# A nanobody on the α/β face of a receiver domain: what each replacement did

The target is a response regulator receiver domain-containing protein from *Ohtaekwangia*. Domains of this family typically act as switches in bacterial two-component signalling. The binder is a nanobody, a single antibody domain of 112 residues, numbered here sequentially along the chain rather than by an antibody scheme.

Target sequence: MENTICFFLVDDDADDQEIFSLALQGVKASTRLEFANDGVEAITRIQNDTSFLPHCIFIDLNMPRMNGQQCLQELRKIDRISQVPIVMYSTTVHPQYLKDALHHGATDFIEKPITIEALTESLSKVFHMLKDSFAVITRSVSKS

Starting binder sequence: EVQLVESGGGLVQAGGSLRLSCVASGIDVRDNWLAWYRQPPGNERDWVATIGLISTYYADSVKGRFTVSRDNAKNTLYLQMNSLEPEDTATYYCWDYQNEIWGQGTLVTVSS

Co-folded model of the target and the binder:
């Protein structure tokens, strides 16, 4: 019952959305995928639909209207998702991008894989990270 | 208080291997982005590798030779260094992105 993990992908490219969907289906676990086509749509949905609480948000760094760093900063101003992991998702990675993303509240940064198989592997790792975080959070609450 | 303590440095022959450790306290290595940097004698610190929550990244000069990993049970970050070259001689530092804290460093000397 609690094994269904909801992923929310913010990416303006329909091909990237389709690839992400196919890769996520390859994760041998109960998952659900929601999309936003740009940062403004993502922010609006989170602000307006208080019943929508994804377990993890992926933000494409390179979006033409609102770049991923702007989207990250705005989403982190929304209190009800303050504990939701946000993963930056980009074709390039180097230490300054990593530092900037973490400074603005990103949980992780993933370089876009070349193949669907490689993306499925990355998403499986995210799934296990989310399961471990839920277990840690549960133990921490009972200790305090 | 967040603390990072590196160990495992020493003298090694070129072509050899060495594993560095960085024991963390005050943070959980599962939840933090951690990195290795190195400072060659008389030079600035250079980025070596980063381990995020699910991803790893390496400088071009160490790709294929170095592997970063962590042991959550021991709250420890590792750097496995293989095929060492004299140019790898440096003080190696552990770094925590979230708290912006450095370790004290461990010296690696690679002899030709």

The site combines a helix carrying target residues Pro95, Leu98, Lys99 and Leu102, a loop with Thr107, a strand running through Asp108, Phe109 and Ile110, and a second helix with Lys125, Val126 and Met129. It is largely greasy, with charged side chains at its edges.

In the starting model, binder Trp33 in CDR1 lay across Leu98, Leu102 and the Thr107–Phe109 stretch. CDR2 ran along the strand, and Tyr97 in CDR3 met the first helix. Binder Arg30 sat close to target Arg139, an unhelpful pairing of like charges.

The structures and binding effects described here are all computed, and only experiments could confirm them.

## G52I and Y97L

The first design carried two replacements. Gly52, in CDR2, made only slight contact with target Asp108, while Tyr97 packed against Lys99 and Leu102.

Here is what G52I with Y97L was predicted to do to this binder: it left affinity about the same. The starting design therefore remained the working design. Ile52 now packed on Asp108, and Leu97 kept Leu102 but lost Lys99. A small gain at one position may have offset a small loss at the other, though the pair cannot show this.

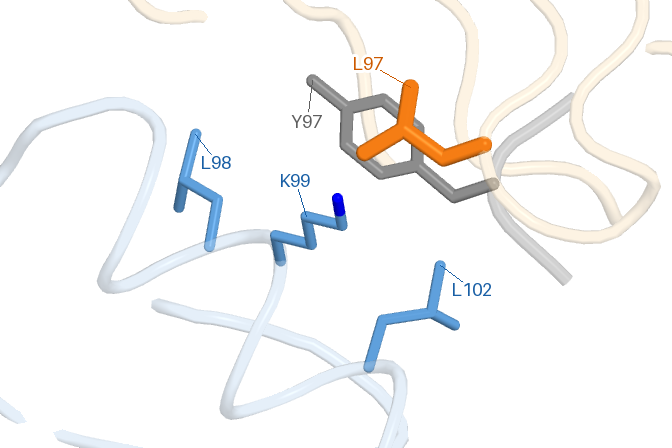
Close-up of Y97L, with target residues Leu98, Lys99 and Leu102. Each close-up shows one of several predicted models, with close polar atoms joined by dashes; the text goes by what most predictions agree on, which may be fewer bonds.

## I54D and Y97M

Ile54, in CDR2, packed on target Ile110, Lys125, Val126 and Met129, and its backbone hydrogen-bonded to Asp108. Tyr97 again packed on Lys99 and Leu102.

The I54D/Y97M mutant was classed, by prediction, as affinity-reducing, and it was set aside. Neither new side chain could be placed reliably in the model. Asp54 would bring negative charge near target Asp108, a likely source of repulsion, but the double change leaves the blame unassigned.

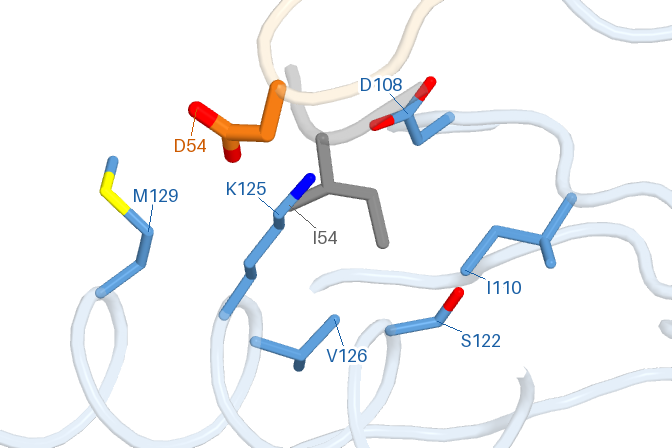
Close-up of I54D, with target residues Asp108, Ile110, Ser122, Lys125, Val126 and Met129.

## G52L

This design changed Gly52 alone. Having no side chain, the glycine offered Asp108 very little.

Predicted binding strength for the G52L variant was higher than for the working design, so Leu52 was carried forward. The leucine packed on Leu98, Asp108 and Phe109, while Trp33 exchanged its contact with Phe109 for one with Ala106. The likely reason is the added nonpolar surface against Leu98 and Phe109.

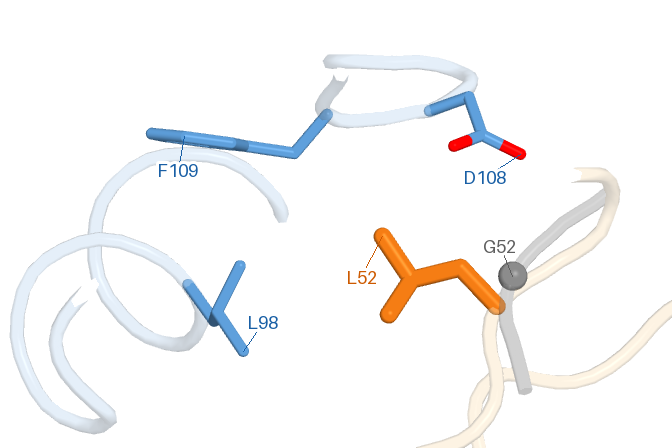
Close-up of G52L, with target residues Leu98, Asp108 and Phe109.

## I54T

With Leu52 in place, Ile54 packed on target Asp108, Lys125, Val126 and Met129, and its backbone bonded to Asp108.

With I54T, the binder's predicted hold on the target tightened, and Thr54 joined Leu52 in the working design. Threonine kept the backbone bond and the packing on the second helix, and added a side-chain hydrogen bond to Asp108. Nearby, Leu53 gained contacts with Thr107 and Asp108, while Ser55 lost a hydrogen bond to Asp108. The smaller side chain probably fits this spot more comfortably; how much the new hydrogen bond adds is unclear.

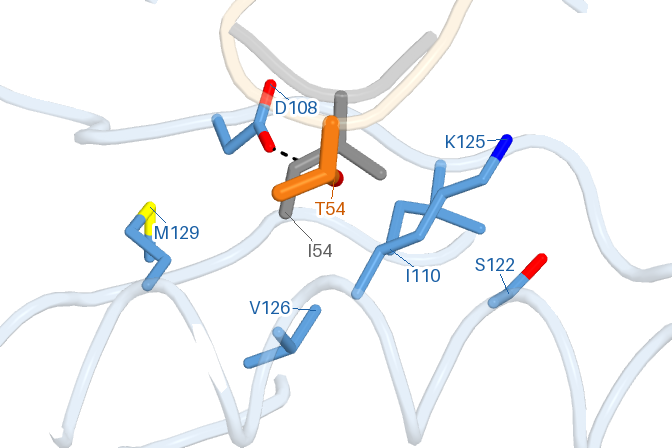
Close-up of I54T, with target residues Asp108, Ile110, Ser122, Lys125, Val126 and Met129.

## Y97I

Tyr97 now packed on Leu98 and Lys99 of the target's first helix.

The Y97I variant's engagement with the target was predicted to fade badly, so tyrosine stayed. Ile97 touched only Leu102. Losing the broad aromatic ring may matter, but Leu97 made a similarly reduced contact in the first design without a net predicted cost, so the contacts do not fully explain the size of this drop.

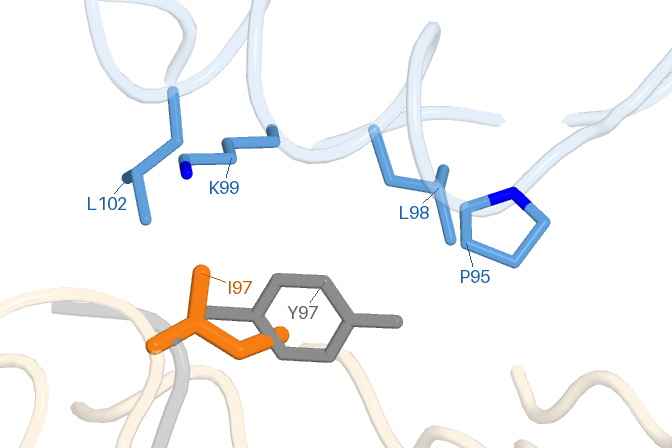
Close-up of Y97I, with target residues Pro95, Leu98, Lys99 and Leu102.

## L52A and L53I

Two neighbours in CDR2 changed together. Leu52 packed on target Phe109. Leu53 packed on Thr107, Asp108 and Met129, with a backbone hydrogen bond to Asp108.

All told, the L52A/L53I variant was predicted to bind the target far more weakly, and both leucines stayed. Ala52 made only marginal contact with Asp108. Ile53 kept the backbone bond but lost Thr107, while Trp33 and Tyr57 picked up contacts with Phe109. Reduced packing is a plausible cause, but the pair does not reveal which replacement did the damage.

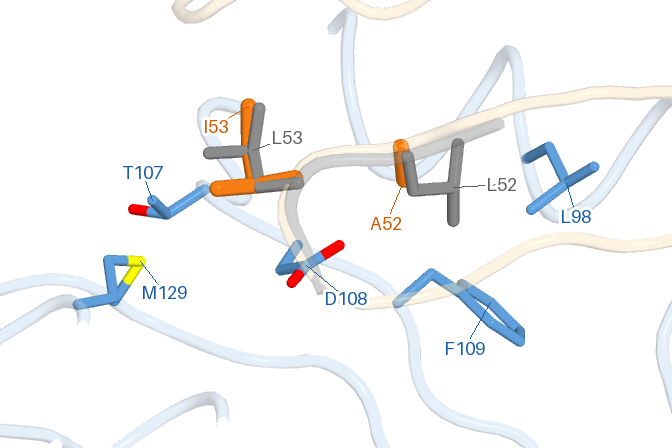
Close-up of L53I and L52A, with target residues Leu98, Thr107, Asp108, Phe109 and Met129.

## T54D

Thr54 held Asp108 through both backbone and side chain, and packed on Lys125, Val126 and Met129.

Here is what T54D was predicted to do: it lowered affinity sharply. Threonine was kept. The model gave no dependable placement for Asp54, so its contacts cannot be described. Repulsion between its negative charge and that of target Asp108 is the simplest explanation.

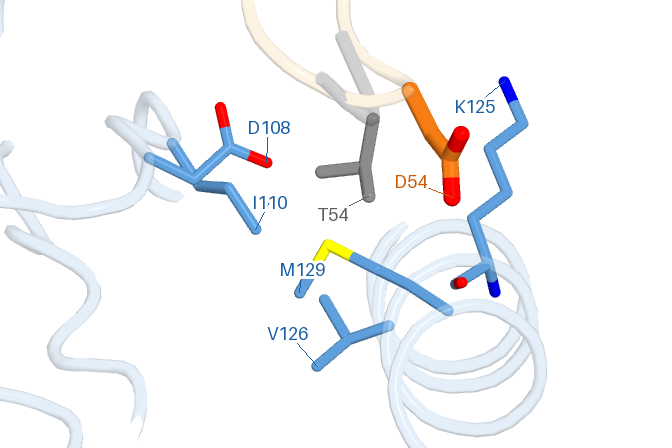
Close-up of T54D, laid onto the earlier design's pose, with target residues Asp108, Ile110, Lys125, Val126 and Met129.

## W33Y

Trp33 packed on target Leu98, Leu102, Ala106, Thr107 and Asp108, and its side chain hydrogen-bonded to the backbone of Thr107.

The W33Y mutant was classed, by prediction, as strongly affinity-reducing, so tryptophan remained. Tyr33 preserved the hydrogen bond but packed only on Leu102 and Thr107. Leu53 also lost its contacts with Thr107 and Asp108, including its backbone bond. The smaller ring probably covers too little of the surface; keeping the hydrogen bond was evidently not enough in the model.

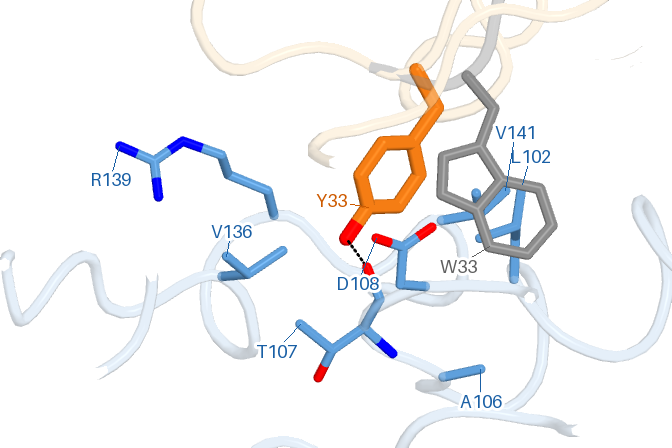
Close-up of W33Y, with target residues Leu102, Ala106, Thr107, Asp108, Val136, Arg139 and Val141.

## W33E and T54R

This design replaced Trp33, with its broad packing, and Thr54, with its paired hydrogen bonds to Asp108.

Predicted binding strength for W33E with T54R was far lower than for the working design, which stayed unchanged. Neither new side chain had a trustworthy position. Both changes put charge where the binder had made extensive packing contacts, a likely penalty, but their separate shares are unknown.

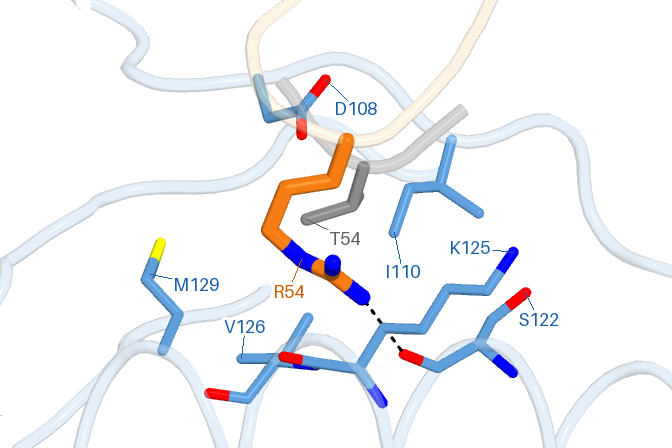
Close-up of T54R, with target residues Asp108, Ile110, Ser122, Lys125, Val126 and Met129.

## L52A and Y57F

Leu52 packed on target Phe109. Tyr57, also in CDR2, packed on Val93 and Glu111, and its side chain hydrogen-bonded to the backbone of Phe109 and Glu111.

With L52A and Y57F, the predicted hold on the target tightened, and both replacements were carried forward. Ala52 made little contact, but Phe57 packed on Val93, Leu98 and Phe109. Trp33 regained Phe109, and Tyr97 reached Leu102. The better nonpolar packing may outweigh the lost hydrogen bonds, though the two changes were not separated.

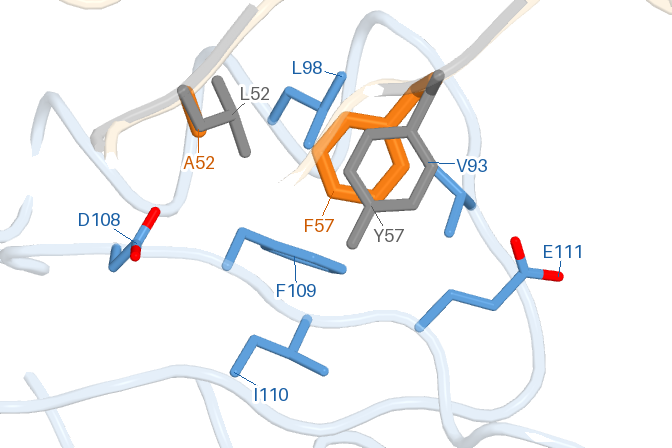
Close-up of Y57F and L52A, with target residues Val93, Leu98, Asp108, Phe109, Ile110 and Glu111.

## F57L

Phe57 now packed on target Val93, Leu98 and Phe109.

The F57L variant's engagement with the target was predicted to intensify, and Leu57 entered the working design. Leucine kept all three contacts and added Glu111. Around it, framework residue Trp47 gained Val93 and Leu98, and binder Lys63 formed a salt bridge with target Glu111. The compact nonpolar side chain probably suits this patch, with the new salt bridge possibly helping.

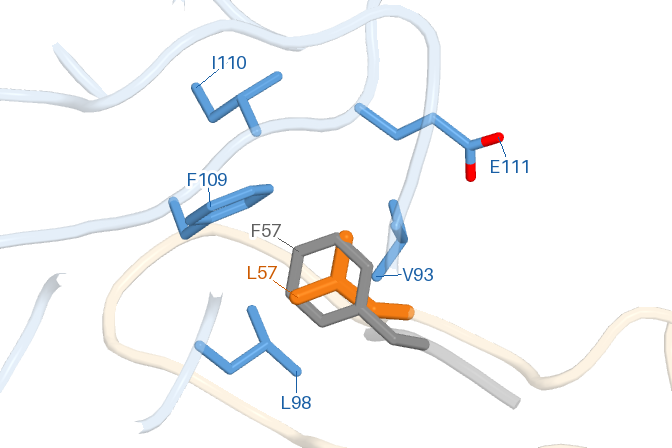
Close-up of F57L, with target residues Val93, Leu98, Phe109, Ile110 and Glu111.

## T54V

Thr54 still combined its two hydrogen bonds to Asp108 with packing on the second helix.

All told, the T54V variant was predicted to bind the target about equally well, so threonine stayed. Val54 kept the backbone bond and packed on Asp108, Lys125 and Met129, but lost the side-chain bond. Its similar size and nonpolar packing may compensate for the missing hydroxyl.

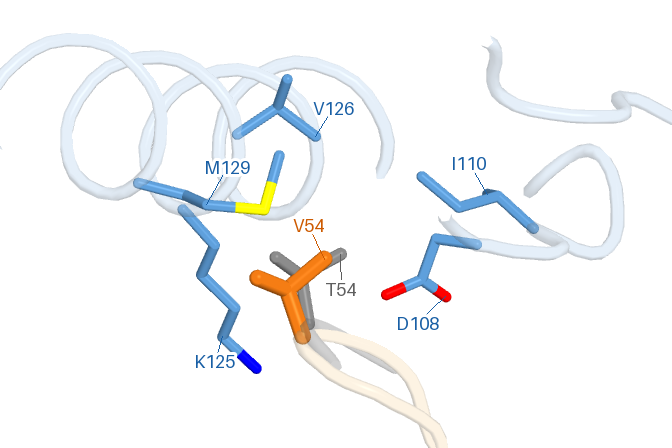
Close-up of T54V, with target residues Asp108, Ile110, Lys125, Val126 and Met129.

## T54V and S55P

The same valine appeared beside a second replacement. Ser55 used its side chain to hydrogen-bond to the backbone of target Phe109.

Here is what T54V with S55P was predicted to do: it lowered affinity greatly, and the working design stood. Val54 kept its backbone bond and helix packing. Pro55 packed on Ile110 but lost the bond to Phe109, and Leu57 lost its contact there too. Since T54V alone was neutral, suspicion falls on S55P, probably through the lost hydrogen bond.

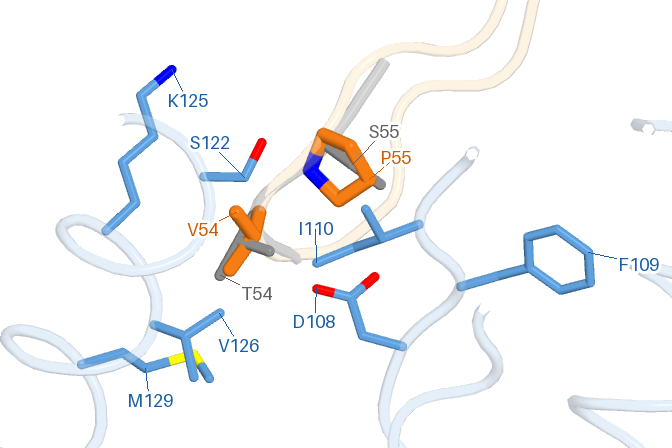
Close-up of T54V and S55P, with target residues Asp108, Phe109, Ile110, Ser122, Lys125, Val126 and Met129.

## S55V

Here Ser55, with its side-chain bond to the Phe109 backbone, changed alone.

The S55V mutant was classed, by prediction, as strongly affinity-reducing, and serine was retained. Val55 packed on Ile110 but could not replace the hydrogen bond, and Leu53 lost Met129. An unmet polar partner on the strand is the likely problem.

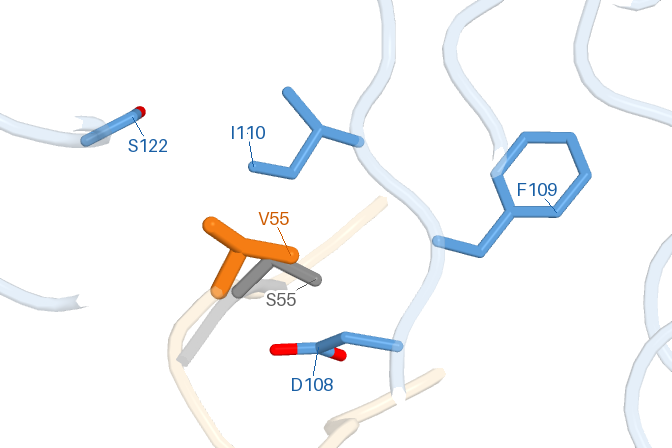
Close-up of S55V, with target residues Asp108, Phe109, Ile110 and Ser122.

## Y97K

Tyr97 packed on target Leu98, Lys99 and Leu102.

Predicted binding strength for the Y97K variant was far lower than for the working design, so tyrosine stayed. Lys97 had no reliable placement. Its positive charge near target Lys99, together with the loss of the aromatic ring, probably explains the drop.

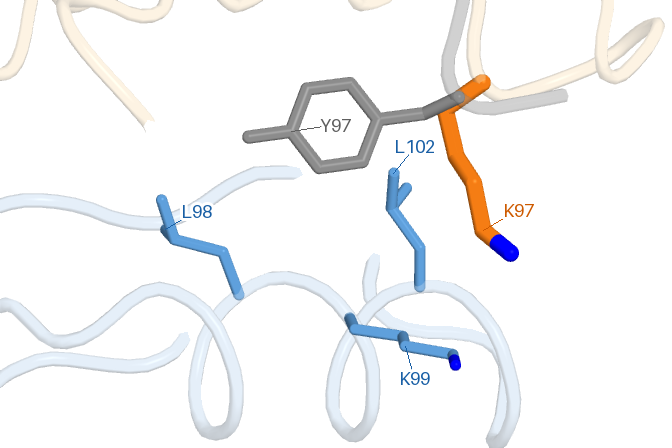
Close-up of Y97K, with target residues Leu98, Lys99 and Leu102.

## A52N

Ala52 only grazed target Asp108 and Phe109.

With A52N, the predicted hold on the target was essentially unchanged, and alanine was kept. Asn52 packed on Asp108 and hydrogen-bonded both to it and to the backbone of Phe109. The contacts do not explain why these additions brought no predicted gain.

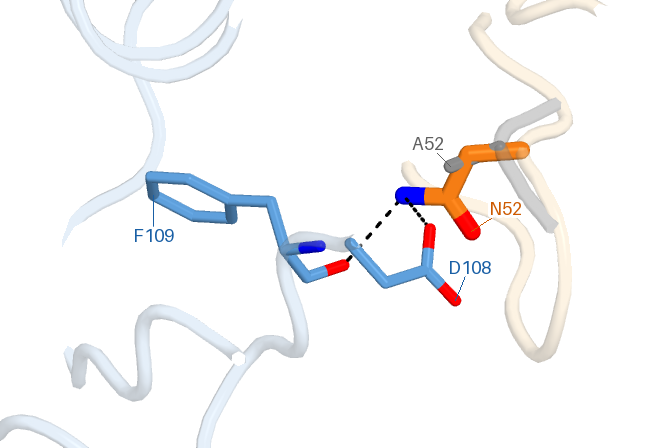
Close-up of A52N, with target residues Asp108 and Phe109.

## The best design

The best design was the one completed by F57L. It differs from the start by G52A, I54T and Y57L, and its predicted binding is far stronger.

Final binder sequence: EVQLVESGGGLVQAGGSLRLSCVASGIDVRDNWLAWYRQPPGNERDWVATIALTSTLYADSVKGRFTVSRDNAKNTLYLQMNSLEPEDTATYYCWDYQNEIWGQGTLVTVSS

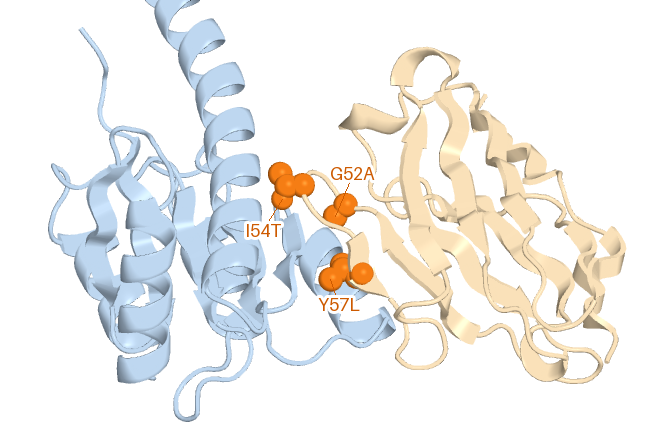
The whole final complex, target pale blue and binder pale orange, with side chains that differ from the start as orange spheres.

## What this target wants from a binder

The predictions favor a broad aromatic at position 33: tryptophan spans Leu98, Leu102 and the Thr107–Phe109 stretch, and even tyrosine fell well short. Position 97 favors tyrosine against the first helix. Isoleucine and lysine cost much there, while leucine was tolerated alongside G52I.

Position 54 wants a small, uncharged side chain beside Asp108 and the second helix. Threonine beat isoleucine, valine matched threonine, and aspartate is best avoided. Position 55 wants serine's hydrogen bond to the Phe109 backbone, which greasy replacements did not supply.

Position 57 favors leucine against Val93, Leu98 and Phe109, with Lys63 able to pair with Glu111. Position 52 is more forgiving: leucine improved on glycine, and alanine and asparagine scored alike in the later design. Leu53 looks worth keeping, although its only replacement was tested alongside L52A.

Overall, the predictions favor nonpolar packing backed by a few well-placed hydrogen bonds. They advise against negative charge near Asp108, positive charge near Lys99, and judging a replacement by its number of contacts alone.